# Designing a nanobody against a Roseibium topology modulation protein

The target is a topology modulation protein from Roseibium, possibly a single domain of it.

Target sequence: MLAGTPKLKIAVIGSPGSGKTYLAHLLADALCLPLYSLDSLYFDKNWEEPTWQDWSARHDKLLTRPCWIIEGNNLPTLKNRVAASDIVVLFDLPPWLCCLRILRRWIRYRHDPRPGMPEGCTERLDLPFLMRAWKYRTLYLPFCTETCRQHLPDERIVVIRKKSELPHALKTISSLSGVECSASPQFQSGI

Starting nanobody, numbered sequentially: QVQLQESGGGSVQAGGSLRLSCVASGSTSNIFLMDWYRQAPGKQRELVAGIGDDGSTLYGDFVKGRFTISRDNAKNTVYLQMDSLKPEDTAVYYCAAISSRPGRGDDGYWGHGTQVTVSS

Folding the sequences together gives this model.
């Protein structure tokens, strides 16, 4: 089955521990789109504290590529990213569940990190990281939601509130993209 | 650490106006966004308005042009001018700030809230 490479731009946003990285990988495989993590964009070895100008320029240059899936939050760049997106996937999971997933991942990998573990998926347990997950629904999500609504029609905003919605969300995104998947997505149980 | 102090709340009759102020103090150099939220009894906290460090603004749908957010960067102060107030605008109004550094995570802060009461 020949799958086209659509000119499609998908932003995936949500709390730490929400499962957004997992879905982003499923989408990249299913749609044959390049996947970019904002964490990878940020962590050049010479960039402990980049200038706002340099950061914004890197981010905005990425948006000019013909197709992408960009996973990550970074609120100051969100407006430009959403404005460039054809579809936004927004995770709205309970804070306690996101924090639980962070803790379970940390317990699982704190002593014996496996080879091939993505740098962006390294789960270091610290209080600021947990506080961001805890505060996400109340402080960050309303801004994300309003930003999305100002730039995209509601049918282009895919909100995920339960992990059981992931298979349906993938089908919805594929339908919106006009891409017929050549292979069924492989879903893995989370948490 | 950022501390937020709201002022300007009070009681007003329907159709009246109020101006809320929020002063940010502490580590204010990285504040990207200052917002107003509101929470009525028994309801979820909802975004009223936000203003970025570039002057861009965002309003909740229920505002419908009745409220105006503005910012004085020299004073690290954000204002919410509320006109044509209705009884359903009665709520505690909270200032919020999000600080961000390029290439780092965002941190969010809440004020203590100021009561707005609109009588019919």
């Amino acid at each position: 089955m020949l799958a086209g490479t659509p000119k499609l731009k998908i932003a995936v946003i949500g709390s730490p521990g929400s499962g957004k990285t997992y879905l982003a990988h499923l989408l990249a495989d299913a749609l044959c789109l390049p996947l970019y993590s904002l964490d990878s964009l940020y962590f050049d070895k010479n960039w402990e504290e980049p200038t706002w100008q340099d950061w914004s320029a890197r981010h905005d240059k990425l948006l000019t590529r013909p197709c992408w899936i960009i996973e990550g939050n970074n609120l100051p760049t969100l407006k430009n990213r959403v404005a460039a997106s054809d579809i936004v996937v927004l995770f709205d999971l309970p804070p306690w569940l996101c924090c639980l997933r962070i803790l379970r991942r940390w317990i699982r990998y704190r002593h014996d990190p496996r080879p091939g573990m993505p740098e962006g998926c390294t789960e270091r347990l610290d209080l600021p990281f947990l506080m961001r997950a805890w505060k996400y629904r109340t402080l960050y999500l309303p801004f994300c939601t309003e930003t999305c609504r100002q730039h995209l029609p509601d049918e282009r905003i895919v909100v995920i509130r339960k992990k059981s919605e992931l298979p349906h969300a993938l089908k919805t995104i594929s339908s919106l993209s006009g891409v017929e998947c050549s292979a069924s997505p492989q879903f893995q149980s989370g948490i | 650490q950022v501390q937020l102090q709201e002022s300007g709340g009070g009681s007003v009759q329907a159709g009246g106006s109020l101006r809320l102020s929020c002063v940010a103090s502490g580590s204010t150099s990285n504040i990207f966004l200052m917002d107003w939220y509101r929470q009525a009894p028994g309801k979820q906290r909802e975004l009223v308005a936000g203003i970025g460090d570039d002057g861009s603004t965002l309003y909740g749908d229920f505002v419908k042009g009745r409220f105006t957010i503005s910012r004085d960067n020299a004073k690290n102060t954000v204002y919410l001018q509320m006109d044509s107030l209705k009884p359903e605008d009665t709520a505690v109004y909270y200032c919020a700030a999000i600080s961000s550094r390029p290439g780092r995570g965002d941190d969010g802060y809440w004020g203590h809230g100021t009561q707005v009461t609109v009588s019919s």

Every structure and binding outcome described here comes from computational prediction rather than measurement.

## Step 1

Changing the binder's L to Y at position 58 and Y to K at position 109 is predicted to be deleterious. In CDR2, Y58 keeps the leucine's contacts with target F143 and E146 but loses Q150, while K109 gives up a faint touch on target L139. The pose shifts, and binder P102 loses target P50, W52 and W55, which may be the real cost. The starting design remains the incumbent.

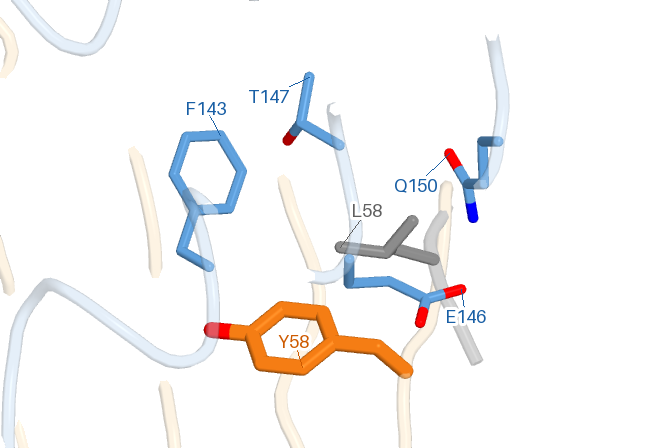
L to Y at position 58 near target F143, E146 and Q150, with the old side chain gray, the new one orange and target residues blue. The close-ups each come from a single predicted structure, whose polar contacts are dashed; the text follows the consensus of the predictions, so the two can differ.

## Step 2

With R to G at position 104 and G to P at position 105, both in CDR3, predicted affinity rises. R104 only grazed target N74, whereas G104 hydrogen-bonds to it through the backbone, as binder R101 now does too. P105 has no steady partner. A flexible glycine beside a rigid proline plausibly helps the loop settle against N74. Both changes carry forward.

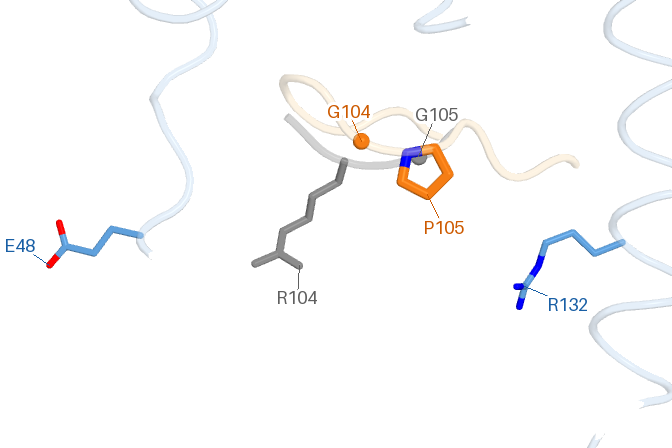
R to G at position 104 and G to P at position 105, with target E48 and R132.

## Step 3

R to I at position 101 with P to T at position 102 ranks far worse, and the binder can no longer be placed reliably. In the incumbent, R101 makes a backbone hydrogen bond to target N74, and P102 nestles against target P50, T51, W52 and W55. Proline rings sit well on tryptophans, so losing that fit is a likely cause, though the changes are not separated.

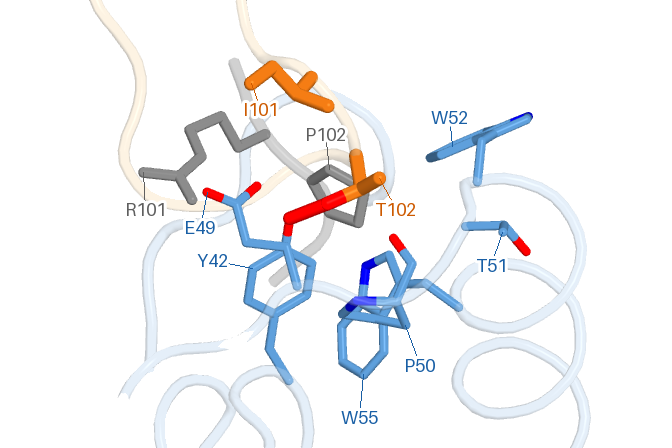
R to I at position 101 and P to T at position 102, beside target P50, T51, W52 and W55.

## Step 4

The pair P to V at position 105 and D to Y at position 106 is computed to be strongly unfavorable, leaving no trustworthy pose. P105 had no steady contact, but D106 lay against target N74 and L75 and hydrogen-bonded to the L75 backbone. Tyrosine may be too large for that polar niche, and valine may loosen the turn.

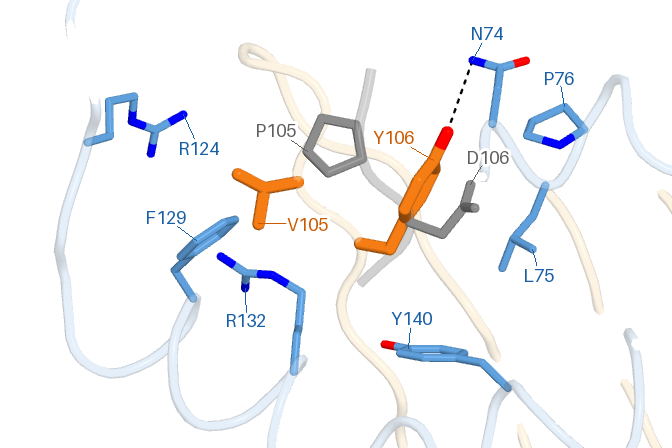
P to V at position 105 and D to Y at position 106, near target N74, L75, R132 and Y140.

## Step 5

Predicted affinity falls sharply with S to Q at position 100 and G to R at position 104. The incumbent's S100 rests on target W52 and P76, and G104 bonds to target N74, but the variant's placement is uncertain. The starting design accommodated R104, so glutamine, or the new combination within the loop, is the more likely problem.

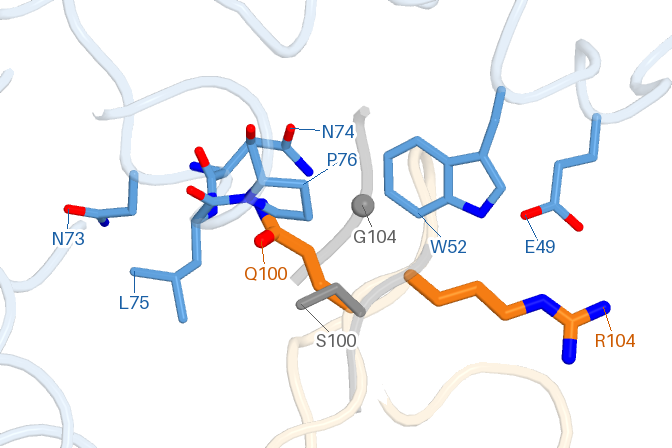
S to Q at position 100 and G to R at position 104, laid onto the earlier pose near target W52, N74 and P76.

## Step 6

A variant with N to F at position 30 and G to T at position 52 is predicted to bind more tightly. In CDR1, F30 only brushes target W52, as the asparagine did. In CDR2, T52 reaches target F143, where glycine made no steady contact. Covering more of that aromatic ring is a reasonable explanation, although neither change is tested alone. This becomes the incumbent.

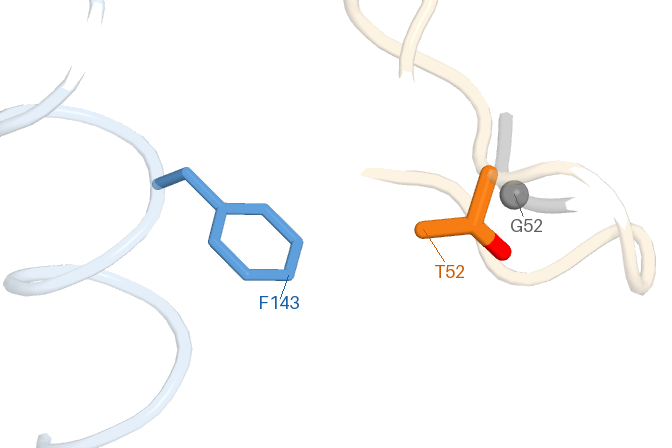
G to T at binder position 52, beside target F143.

## Step 7

G to M at position 103 together with D to R at position 106 ranks far worse, with no dependable binding mode. G103 lay just within reach of target W55 and N74, and D106 hydrogen-bonded to target L75 and Y140. Long side chains probably crowd this part of the loop, and arginine also replaces a hydrogen-bond acceptor with a positively charged donor.

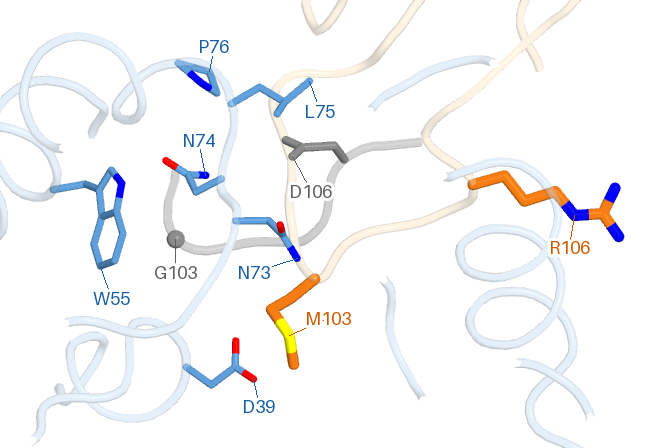
G to M at position 103 and D to R at position 106, laid onto the earlier pose near target W55, N74 and L75.

## Step 8

Changing D to N at position 107 and G to F at position 108 is predicted to be highly deleterious, and the pose becomes uncertain. D107 formed a salt bridge with target R132, which neutral asparagine cannot keep. The G108 backbone hydrogen-bonded to target K135 and Y140, a close approach that a phenyl ring could obstruct.

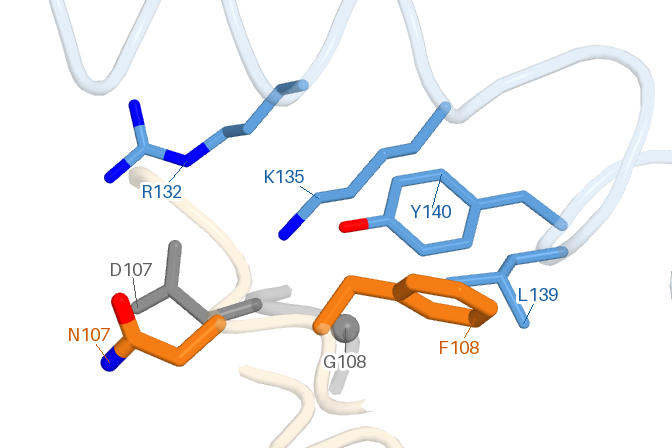
D to N at position 107 and G to F at position 108, laid onto the earlier pose near target R132, K135 and Y140.

## Step 9

With F to Y at position 32 and D to N at position 106, the binder is predicted to bind more weakly. Y32 keeps the phenylalanine's contacts with target L75, P76 and F143. N106 retains the hydrogen bonds to target L75 and Y140 and adds one to the N73 backbone, while leaving N74. The contacts offer no clear explanation, though a hydroxyl in a nonpolar patch or the lost charge could matter.

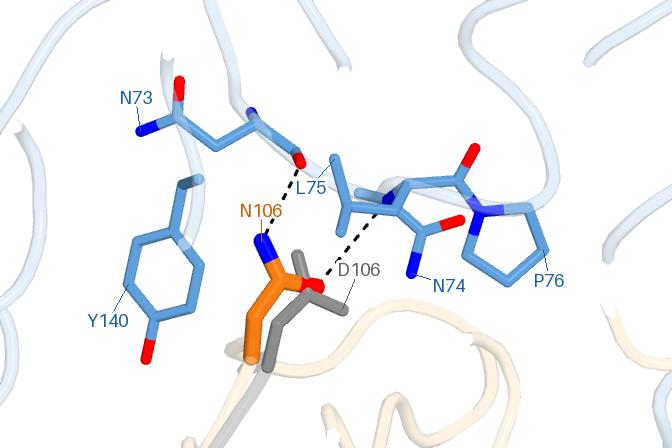
D to N at position 106, among target N73, N74, L75 and Y140.

## Step 10

S to G at position 29 with L to M at position 58 ranks better. Neither residue at 29 holds a steady contact, and M58 meets target F143 and E146 just as leucine did. The gains appear elsewhere: binder F30 settles onto target W52, and P102 reaches target E49. Glycine may free CDR1 to adjust, or flexible methionine may ease the fit. Both changes join the incumbent.

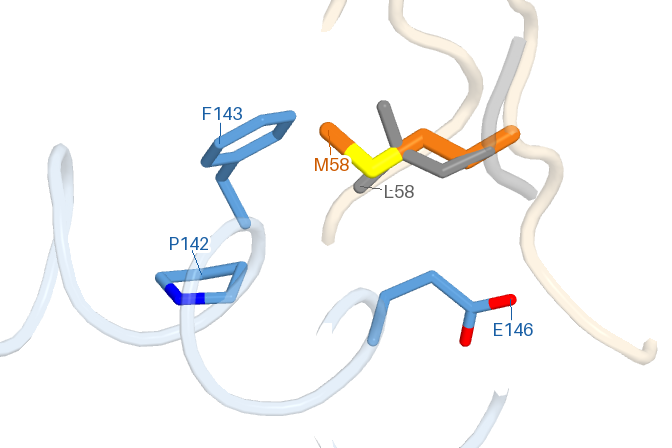
L to M at position 58, beside target P142, F143 and E146.

## Step 11

Predicted affinity falls with F to Y at position 30 and Y to K at position 109. Y30 keeps target W52 but loses P76. K109 replaces a glancing contact with a positive charge near target K135, and the salt bridge from binder D107 to target R132 disappears. Repulsion may contribute, and K109 also features in the setback at step 1.

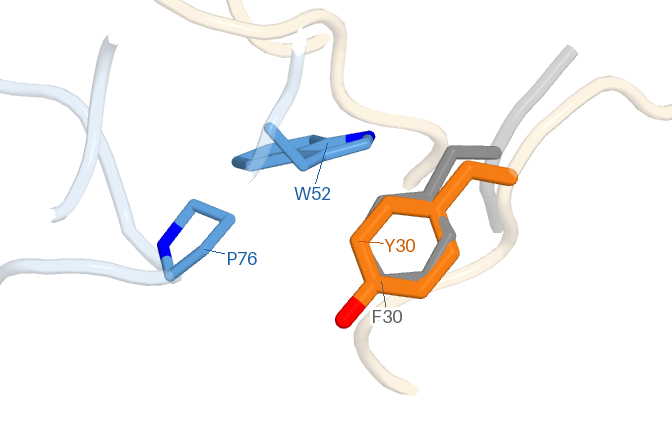
F to Y at position 30, beside target W52 and P76.

## Step 12

F to I at position 30 plus S to F at position 100 is computed to be unfavorable. I30 loses the phenylalanine's hold on target W52 and P76, while F100 meets those same residues, as serine already did. Binder R101 loses its bond to target N74, and P102 loses target E49 and W55, suggesting that moving the aromatic ring into CDR3 disturbs the loop.

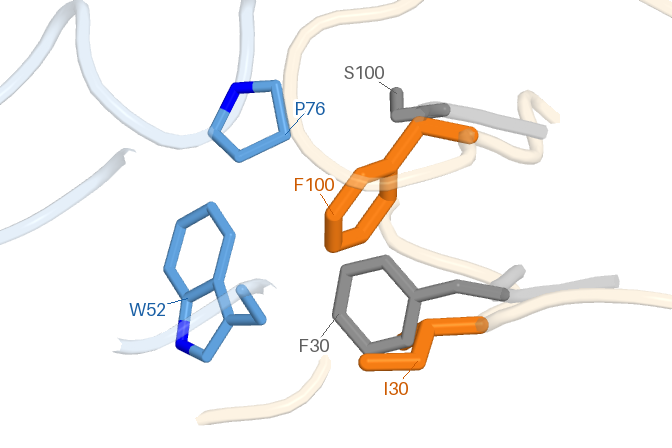
F to I at position 30 and S to F at position 100, against target W52 and P76.

## Step 13

The combination of M to Y at position 58 and D to N at position 106 ranks worse. Y58 still touches target F143 and E146, and N106 again trades target N74 for N73. Little is visibly lost, so the cause is unclear. Each change has now appeared in separate unfavorable pairs, but never alone.

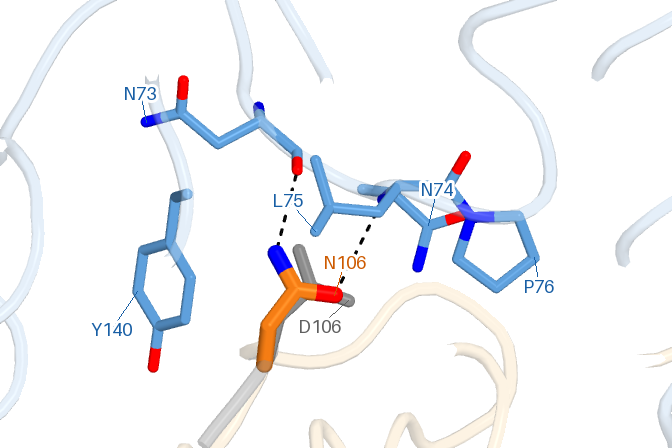
D to N at position 106, with target N73, N74, L75 and Y140.

## Step 14

With F to P at position 30 and G to K at position 108, predicted binding is much weaker and no reliable pose emerges. Proline removes the ring that covered target W52 and P76. Lysine adds bulk and positive charge where the G108 backbone met target K135 and Y140. Taken with step 8, this suggests that position 108 has little room for a side chain.

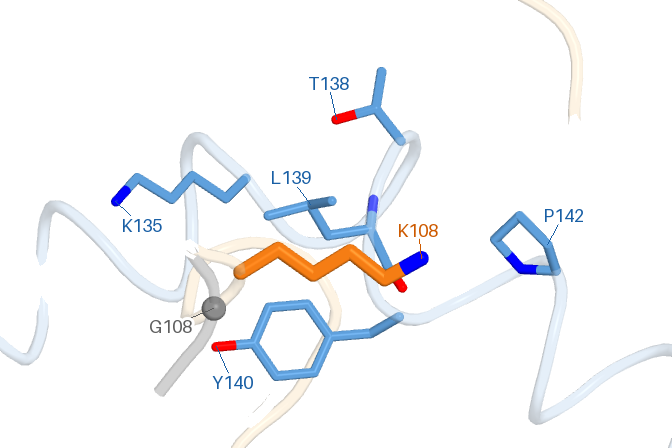
G to K at position 108, laid onto the earlier pose near target K135, L139 and Y140.

## Step 15

F to S at position 30 with G to P at position 104 is predicted to be deleterious. S30 has no steady partner. P104 gains contact with target L38, Y42 and W55, but the backbone hydrogen bonds from binder positions 101 and 104 to target N74 are gone. Proline has no amide hydrogen to donate, and its new packing apparently cannot offset the combined losses.

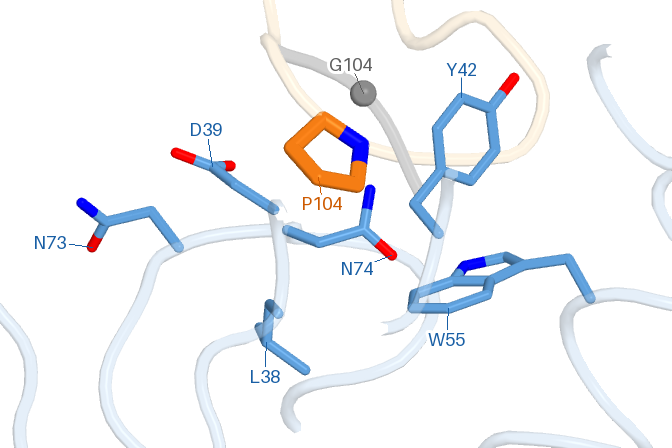
G to P at position 104, among target L38, Y42, W55 and N74.

## Step 16

Predicted affinity drops steeply with F to I at position 30 and P to K at position 102. I30 again falls out of contact. Of the proline's cradle of target E49, P50, T51, W52 and W55, K102 retains only W52, and binder R101 and G104 both lose their bonds to target N74. Since I30 accompanied a smaller decline in step 12, the lysine probably does much of the damage.

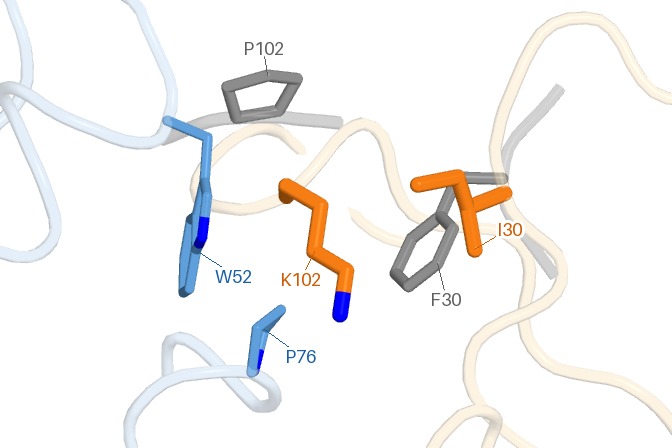
F to I at position 30 and P to K at position 102, with the old binder laid onto the new pose near target W52 and P76.

## Step 17

F to I at position 30 combined with F to V at position 32 ranks far worse, without a credible pose. Both CDR1 rings are removed, F30 from target W52 and P76, and F32 from target L75, P76 and F143. Other I30 variants kept a pose, so valine is probably too short to bridge this patch.

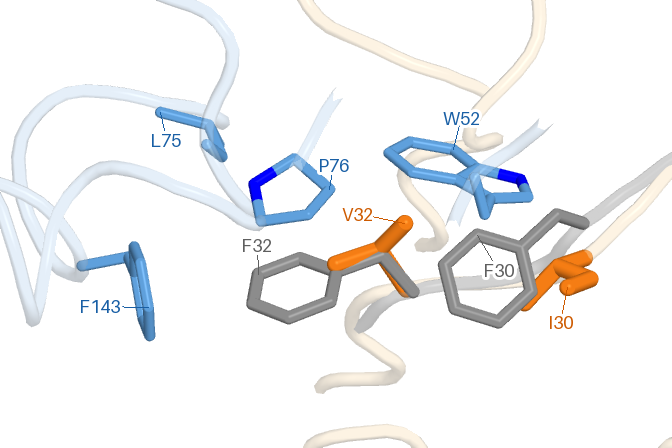
F to I at position 30 and F to V at position 32, laid onto the earlier pose near target W52, L75, P76 and F143.

## What this target wants from a binder

The best design is the incumbent from step 10, which ranks far better than the start and has a confidently predicted interface. It carries G29, F30, T52, M58, G104 and P105.

Final sequence: QVQLQESGGGSVQAGGSLRLSCVASGSTGFIFLMDWYRQAPGKQRELVAGITDDGSTMYGDFVKGRFTISRDNAKNTVYLQMDSLKPEDTAVYYCAAISSRPGGPDDGYWGHGTQVTVSS

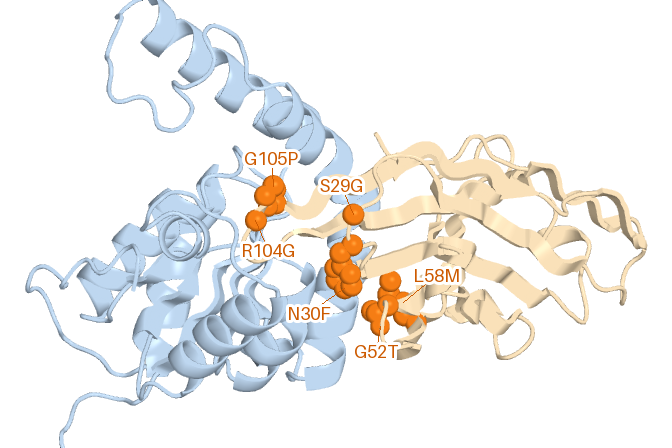
The final complex, with the target pale blue, the binder pale orange and side chains that differ from the start as orange spheres.

The predictions favor a closely fitted CDR3, with proline at 102 against target W52 and W55, small S100 and G103 alongside, and glycines at 104 and 108 whose backbones bond to target N74, K135 and Y140. D106 hydrogen-bonds to the target backbone at N74 and L75, while binder R101 and D107 form salt bridges with target E49 and R132, respectively.

Around that loop, they favor largely nonpolar cover: phenylalanines at 30 and 32 over target W52, L75, P76 and F143, with L33, T52 and M58 also on F143. Framework Y37 and W110, never varied, meet target T138 and L139.

The models disfavor bulky replacements at 100, 103, 106 and 108, loss of P102 or either CDR1 phenylalanine, tyrosine at 58, asparagine at 106 and lysine near target K135. Because every change is made in a pair, these preferences for single positions remain inferences.